# Side-chain swaps in a nanobody against Nmul_A0195

The target was the UPF0102 protein Nmul_A0195 from Nitrosospira multiformis.

Target sequence: MTLRLKGNQAERYAEAFLAGHRLVLVQRNYRCRFGEIDLIMRDGETLVFVEVRMRTNRNFGDAGSSITLSKQRKVVRAARHYLLSLRTEPCCRFDAVLLSGNEGRDIEWIRNAFDVNYS

Starting nanobody, numbered sequentially rather than by an antibody scheme: QLQLVESGGGLVQAGGSMRLSCAASGTISGYAMGWHRQAPGKQRELVARIYEEDTYSDDSVKGRFTISRDNTKNTVYLQMNSLKVEDTAVYYCAARNRGNITNLANSRIYWGQGTQVTVSS

Predicted complex (target, then binder):
């Protein structure tokens, strides 16, 4: 069922959901040699790096829904690369948005979803 | 508290080269190190930044300025080539700890006192 086009749709759903919670889009699909970031949003003065994940079941919070440490490290590394270009270095955080495959009906937004103290 | 001391500035003719150094009072491992500049009457602007092996340079200096570092000497360098009169400014070294950037309650920026670079025509 899930195709590449559906992945792009998931990112747009997550973006709309976060915008409804007063986050402002900065950039979509940032890529660098270290990895990718699905969404870069701003929550007030805080820069928010968002990983969007689409799941085929409705079970939230189980062990299978976690973003792997390998993926987390790639996202963190890509974010550090992004931050190097910023004139003013903001506070930042890493969030996850988990969507069920039923057109994103079930949304789980996890603030501070990554442990970035260790790389 | 990390202390930063810049050196190597001075007067240079346009087209010339100059190397700035920034000596840190402690380990720079885990810090993003940068060079900023402020021309008279202008805002301080980012020139170049380095974290580990990853570097950034502003478009106005790309291809002419190179940032590098030596962790064993706790020193960051800015090699400036093909200097132009508009490069005239006070150059500041900056450091920000990036090891815990998202879990830090406050991210602190350490600044040096600056070194004058003057490019004469």
């Amino acid at each position: 069922m899930t195709l590449r086009l559906k992945g792009n749709q998931a990112e747009r759903y997550a973006e709309a959901f976060l915008a409804g919670h007063r986050l402002v889009l900065v950039q979509r699909n940032y890529r660098c040699r270290f990895g990718e970031i699905d969404l870069i949003m701003r929550d007030g003065e805080t820069l928010v790096f968002v990983e969007v994940r689409m799941r085929t079941n409705r079970n939230f919070g189980d062990a299978g829904s976690s973003i792997t440490l390998s993926k987390q490290r790639k996202v963190v590394r890509a974010a550090r690369h992004y931050l190097l270009s910023l004139r003013t270095e903001p506070c930042c955080r890493f969030d996850a948005v988990l969507l069920s495959g039923n057109e994103g009906r079930d949304i789980e937004w996890i603030r501070n979803a990554f442990d970035v103290n260790y790389s | 508290q990390l202390q930063l001391v810049e050196s190597g500035g001075g007067l240079v003719q346009a087209g010339g080269s100059m190397r700035l150094s920034c000596a840190a009072s402690g380990t720079i491992s885990g810090y993003a190190m940068g060079w900023h500049r402020q021309a008279p009457g202008k805002q301080r602007e980012l020139v170049a930044r380095i974290y580990e092996e990853d570097t950034y340079s502003d478009d106005s200096v790309k291809g002419r300025f190179t940032i590098s570092r030596d962790n064993t000497k706790n020193t960051v360098y800015l090699q400036m080539n093909s200097l132009k009169v508009e490069d005239t400014a006070v150059y500041y070294c900056a450091a920000r700890n990036r090891g815990n950037i998202t879990n830090l309650a406050n991210s602190r920026i350490y600044w040096g006192q600056g070194t004058q670079v003057t490019v004469s025509s």

Every structure and binding effect described here was predicted by computation, and none was measured.

## CDR3 beside the target's strand

When Asn103Ser was introduced into the binder, the predicted complex was about as tight as before. Neither side chain held a steady contact with the target, which may explain the indifference. Binder Ile101 gained packing against target Phe94, but the starting design remained the incumbent, the best design so far.

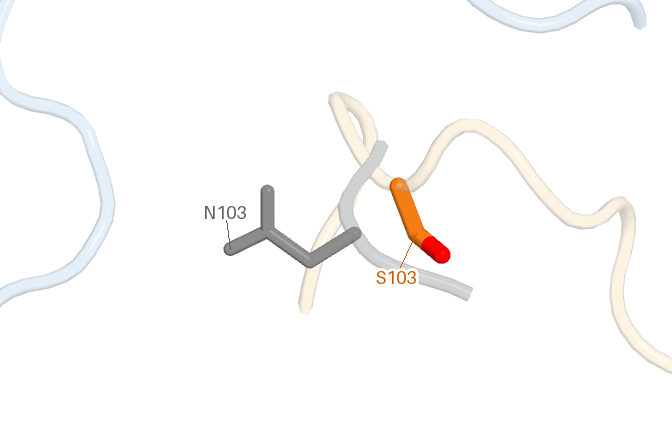
Asn103Ser is shown with the old side chain in gray overlaid on the new in orange, and no target residue (blue in close-ups) near enough to draw. In every panel, a dashed line is a polar contact in that particular model; the text goes by what most predictions agree on, which may be fewer bonds.

The Ile101Tyr candidate was predicted to bind less avidly than the incumbent and was dropped. Isoleucine had rested against target Leu83, whereas the tyrosine variant could not be placed reliably. A larger, more polar ring may have fitted this hydrophobic spot poorly.

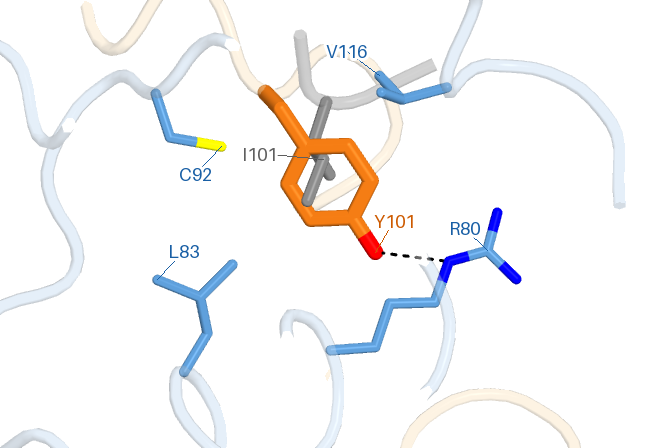
Ile101Tyr is shown with target Arg80, Leu83, Cys92 and Val116.

## The binder's arginines at target Glu89

The binder was changed by Arg49Met, and predicted binding was impaired. In CDR2, Arg49 had packed against target Leu84, hydrogen-bonded to the backbone of Leu84 and Leu86, and formed a salt bridge with Glu89. The variant had no dependable pose. Methionine is long but has neither the charge nor the hydrogen-bond donors of arginine, which probably accounted for the loss.

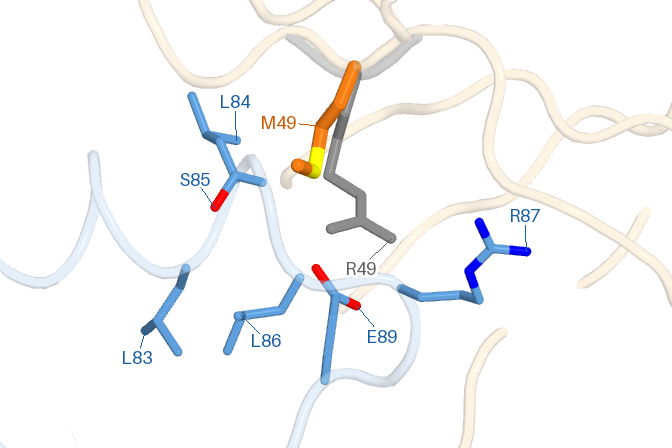
Arg49Met is overlaid on the earlier pose, beside target Leu84, Leu86 and Glu89.

The computed outcome of Arg49Trp/Arg96Lys was a loss of binding. Both arginines had formed salt bridges with target Glu89, and no convincing arrangement emerged without them. Lysine keeps a positive charge while tryptophan does not, but the two effects could not be separated. Both arginines were retained.

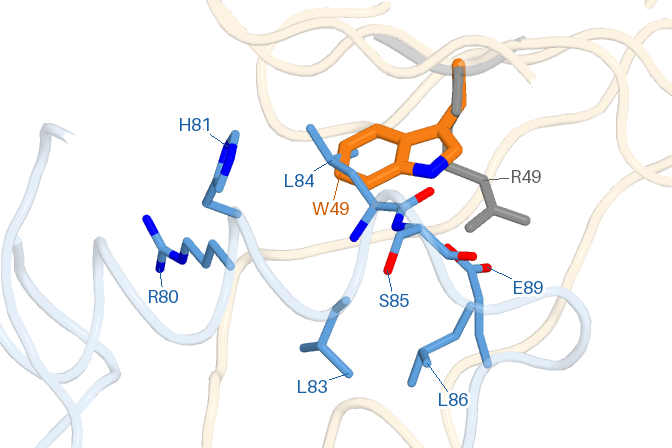
Arg49Trp is overlaid on the earlier pose, near target Leu83, Leu84, Leu86 and Glu89.

## The target loop around Pro90

With Ala105Pro in CDR3, the modelled complex was tighter, and this candidate became the incumbent. Alanine had made no lasting contact, whereas proline lay against target Glu89, Pro90 and Cys91. Its ring probably supplied packing surface and may also have stiffened CDR3. Nearby, contact with target Phe94 passed from binder Thr102 to Ile101.

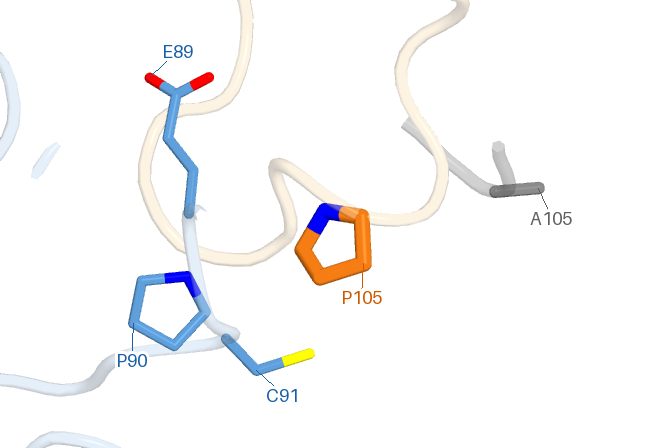
Ala105Pro is shown with target Glu89, Pro90 and Cys91, the old binder overlaid on the new pose.

## CDR2 and the target's helix

The Asp54Ile candidate was expected to bind less avidly than the incumbent and was set aside. Aspartate had touched target Phe34, and isoleucine reached Arg77, Arg80, His81 and Leu84 as well. Binder Thr55 and Arg98 also gained contacts. However, binder Thr102 lost its backbone hydrogen bond to target Cys92, and binder Leu104 and Pro105 came away from target Glu89 and Pro90, respectively. The added packing apparently did not repay those losses, or the removal of a negative charge near the target's arginines.

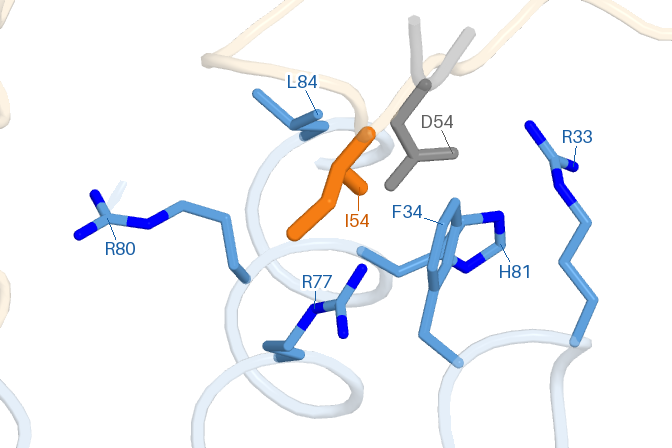
Asp54Ile is shown with target Arg33, Phe34, Arg77, Arg80, His81 and Leu84.

The binder was next changed by Tyr51His/Pro105Thr, and severe impairment of predicted binding followed. Tyr51 had only grazed target Arg80 and Leu84, while Pro105 had sat against the target loop from Glu89 to Cys91. The candidate could not be positioned with confidence. Losing the proline was a plausible cause, although neither swap was tested alone.

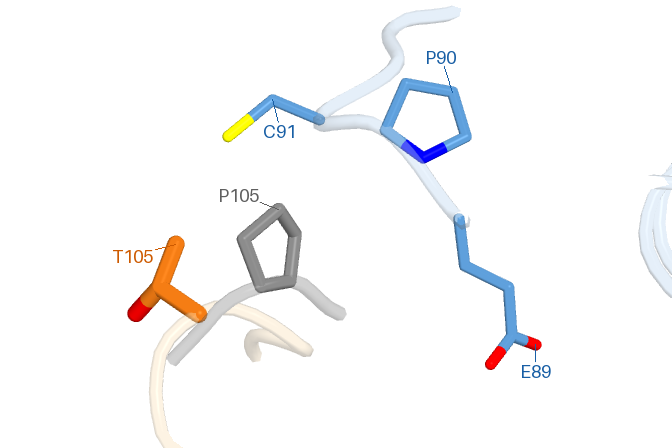
Pro105Thr is overlaid on the earlier pose, beside target Glu89, Pro90 and Cys91.

The outcome of Tyr51Val/Tyr56Leu was a large predicted loss of binding. Tyr56 had covered target Leu84 and Ser85, next to the light contacts of Tyr51, and the variant found no reliable pose. Smaller aliphatic side chains may have covered the helix less well, but the share of each swap was unknown. Both tyrosines stayed.

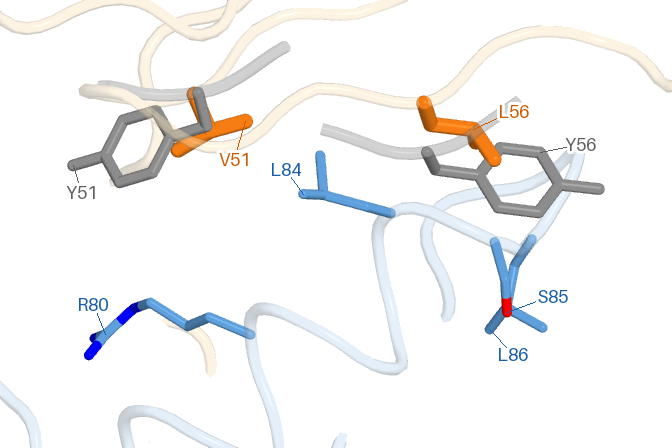
Tyr51Val/Tyr56Leu is shown with target Arg80, Leu84, Ser85 and Leu86.

## CDR3 between strand and helix

When Thr102Tyr was introduced, the computed complex was far weaker. Threonine had packed against target Cys92, and their backbones had shared a hydrogen bond. The variant gave no trustworthy pose. Tyrosine can in principle make the same backbone bond, so its bulk may have prevented the close approach required.

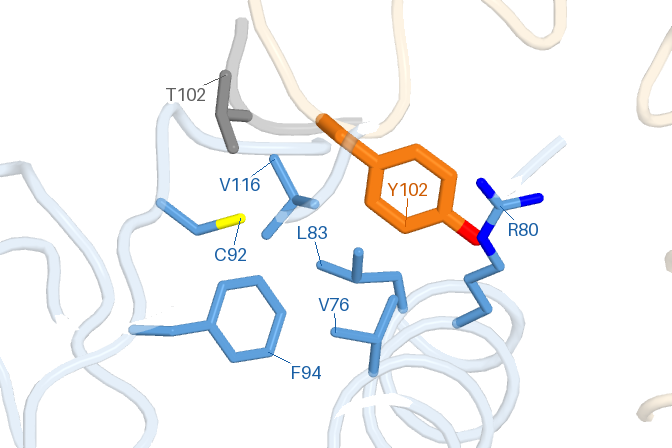
Thr102Tyr is overlaid on the earlier pose, near target Leu83, Cys92, Phe94 and Val116.

The Arg98Trp candidate was predicted to bind far more avidly than the incumbent and replaced it, carrying Ala105Pro forward. Arginine had offered a salt bridge to target Glu89. Tryptophan instead packed against target Arg80, Leu83, Leu84 and Glu89 and hydrogen-bonded to Glu89, while binder Arg49 gained a hydrogen bond to the backbone of target Leu83. The indole probably suited this site because it could cover the helix's leucines and still supply a polar partner for the glutamate.

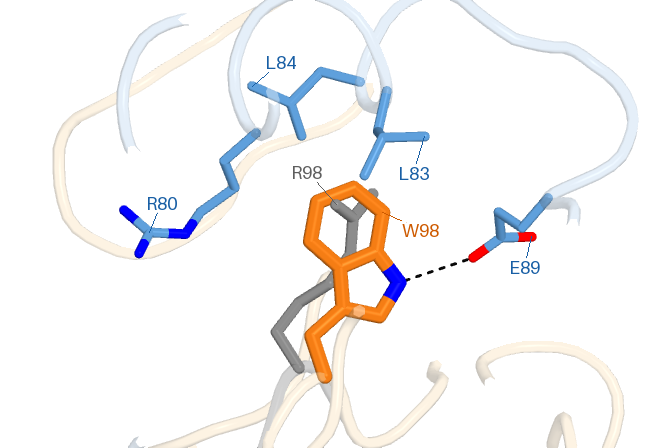
Arg98Trp is shown with target Arg80, Leu83, Leu84 and Glu89.

## The CDR2 and CDR3 flanks

The binder was changed by Glu53Asp, with no net effect on predicted binding. Both acidic side chains only brushed target Arg33, so shortening the residue while keeping its charge seemed to matter little. The incumbent was unchanged.

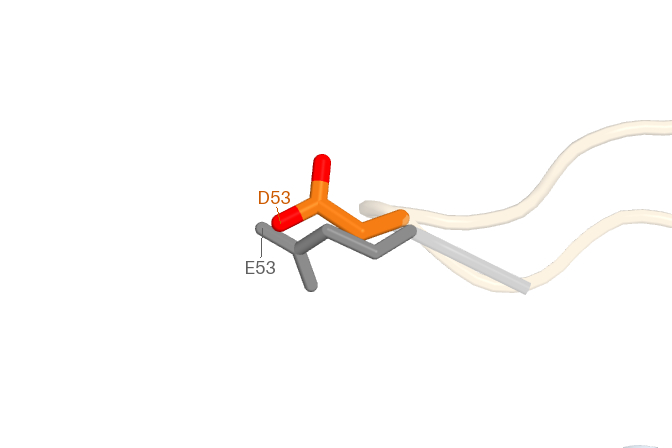
Glu53Asp is shown with no target residue close enough to draw.

The modelled outcome of Tyr51Asp/Thr102Tyr was a large loss of binding. In the incumbent, Tyr51 leaned on target Arg80 and Thr102 paired with target Cys92, but the candidate had no credible placement. Thr102Tyr had already been very damaging alone, so this result said little about aspartate at position 51.

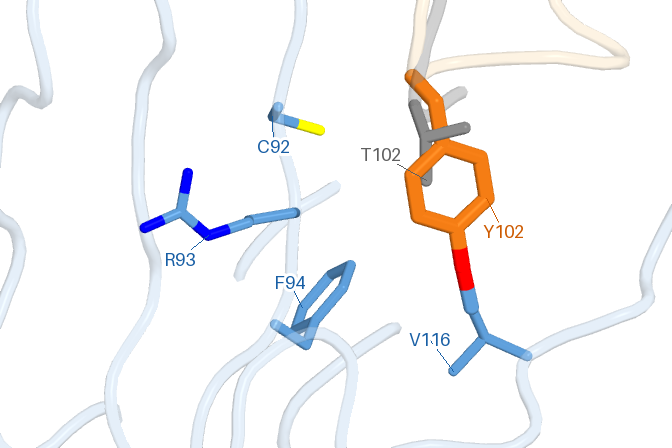
Thr102Tyr is shown with target Cys92, Arg93, Phe94 and Val116.

When Thr102Tyr/Leu104Asn was introduced, the predicted complex was weaker, and the incumbent stood. Tyr102 gave up target Cys92, packed against Phe94, Val116 and Asn117, and hydrogen-bonded to the backbone of the last two. Asn104 lost the contact that leucine had made with target Glu89.

The pose also shifted. Binder Asp54 left target Phe34 and Arg77 for a salt bridge with Arg33, and binder Arg96 exchanged packing against target Glu89 for hydrogen bonds to the backbone of Glu89 and Pro90. The tyrosine seemed to find room only in a rearranged interface, whose new contacts did not make up for the old.

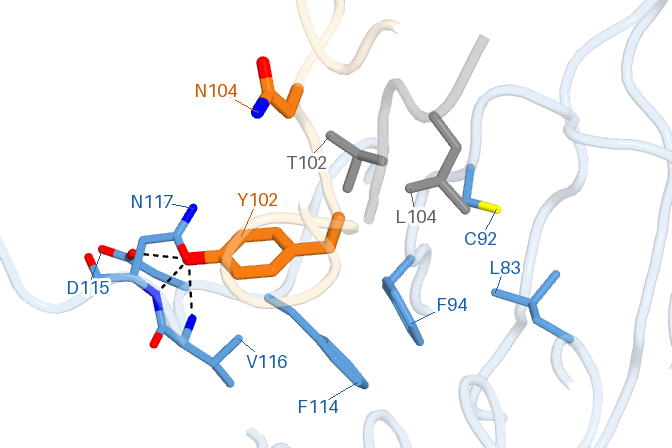
Thr102Tyr/Leu104Asn is shown with target Leu83, Cys92, Phe94, Val116 and Asn117.

The Tyr51Ala candidate was expected to bind about as well as the incumbent and was not adopted. Packing against target Arg80 dwindled to glancing contact with Arg80 and Leu84. Target Arg80, however, gained a salt bridge with binder Glu52 and a hydrogen bond with the backbone of binder Trp98, which may have compensated. The ring thus appeared dispensable here. This cast suspicion on the partner swaps in the earlier pairs, without showing that histidine, valine or aspartate was harmless at position 51.

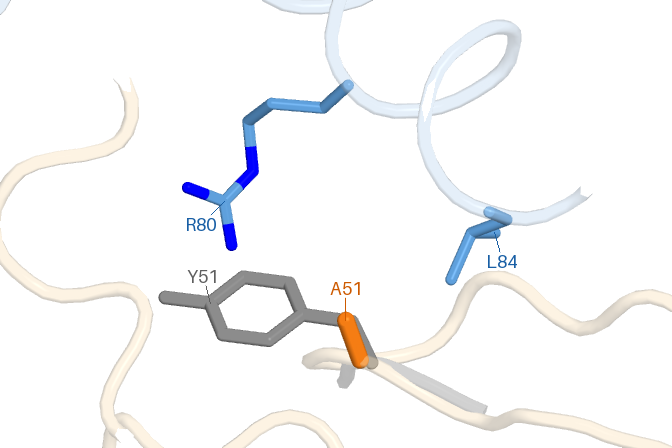
Tyr51Ala is shown with target Arg80 and Leu84.

The binder was changed by Glu53Asp/Asn106Gly, and predicted binding was enhanced, so both swaps entered the incumbent. Position 53 still only skimmed target Arg33, and position 106 had no stable target contact before or after. The contacts therefore did not explain the gain. Since Glu53Asp alone had been neutral, the benefit presumably came from Asn106Gly or from the combination, perhaps through the backbone freedom of glycine next to Pro105.

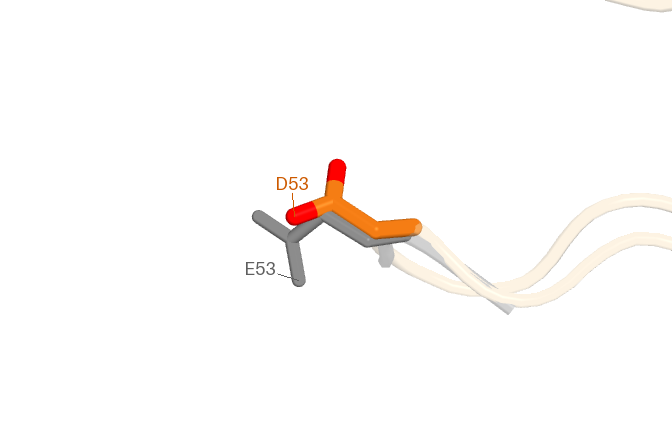
Glu53Asp is shown without target residues, none being near enough to draw.

## The end of the target's helix

The outcome of Arg49Phe was a large computed loss of binding, and the swap was discarded. Arg49 had hydrogen-bonded to the backbone of target Leu83, Leu84 and Leu86, packed against Leu84 and Glu89, and formed a salt bridge with Glu89. As with methionine and tryptophan, no dependable pose was found. The end of a helix exposes backbone carbonyls, and a hydrophobic side chain probably could not replace a charged donor there.

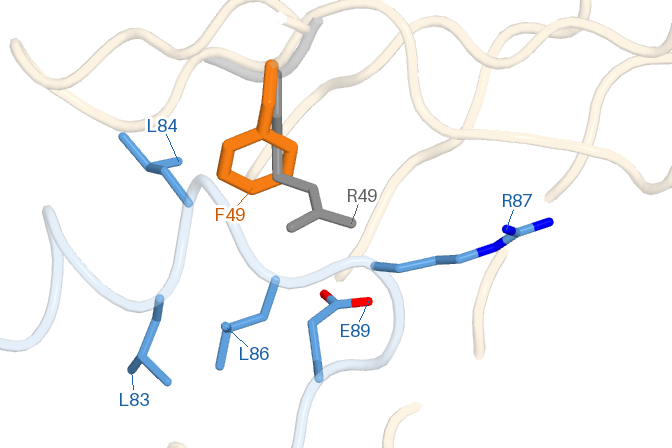
Arg49Phe is overlaid on the earlier pose, beside target Leu83, Leu84, Leu86, Arg87 and Glu89.

## The whole interface

The best design carried Glu53Asp/Arg98Trp/Ala105Pro/Asn106Gly. It was predicted to bind far better than the starting nanobody, and its interface was modelled with confidence.

Final sequence: QLQLVESGGGLVQAGGSMRLSCAASGTISGYAMGWHRQAPGKQRELVARIYEDDTYSDDSVKGRFTISRDNTKNTVYLQMNSLKVEDTAVYYCAARNWGNITNLPGSRIYWGQGTQVTVSS

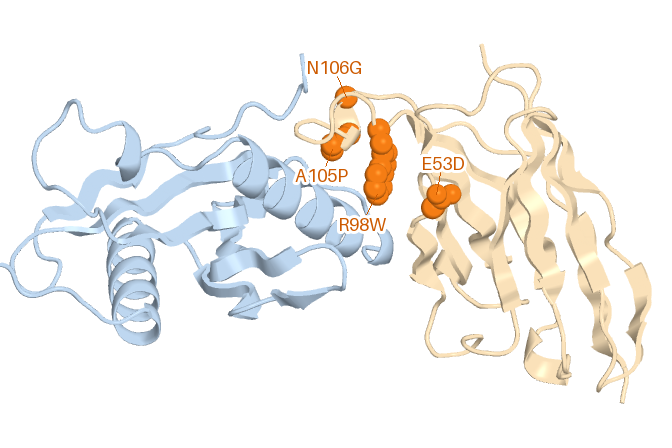
The final complex is shown with the target in pale blue, the binder in pale orange and the side chains that differ from the start as orange spheres.

The predictions favored a binder centered on the target's Leu83, Leu84 and Glu89. They called for arginine at binder position 49, to engage the target backbone and Glu89, and for tryptophan at 98, to combine broad packing with a hydrogen bond. They also favored proline at 105 against the target loop, a compact threonine at 102 pairing with target Cys92, and an aliphatic isoleucine at 101. Aspartate was preferred to isoleucine at 54, near the target's arginines, and glycine at 106 accompanied a gain without steady contact. Binder Tyr56, Arg96 and Leu104 supplied further contacts but were never changed alone, while position 51 tolerated alanine and position 53 either acid.

The predictions disfavored hydrophobic replacements for Arg49, tyrosine at 101 or 102, and new contacts gained at the expense of CDR3's hold on the target from Glu89 to Cys92.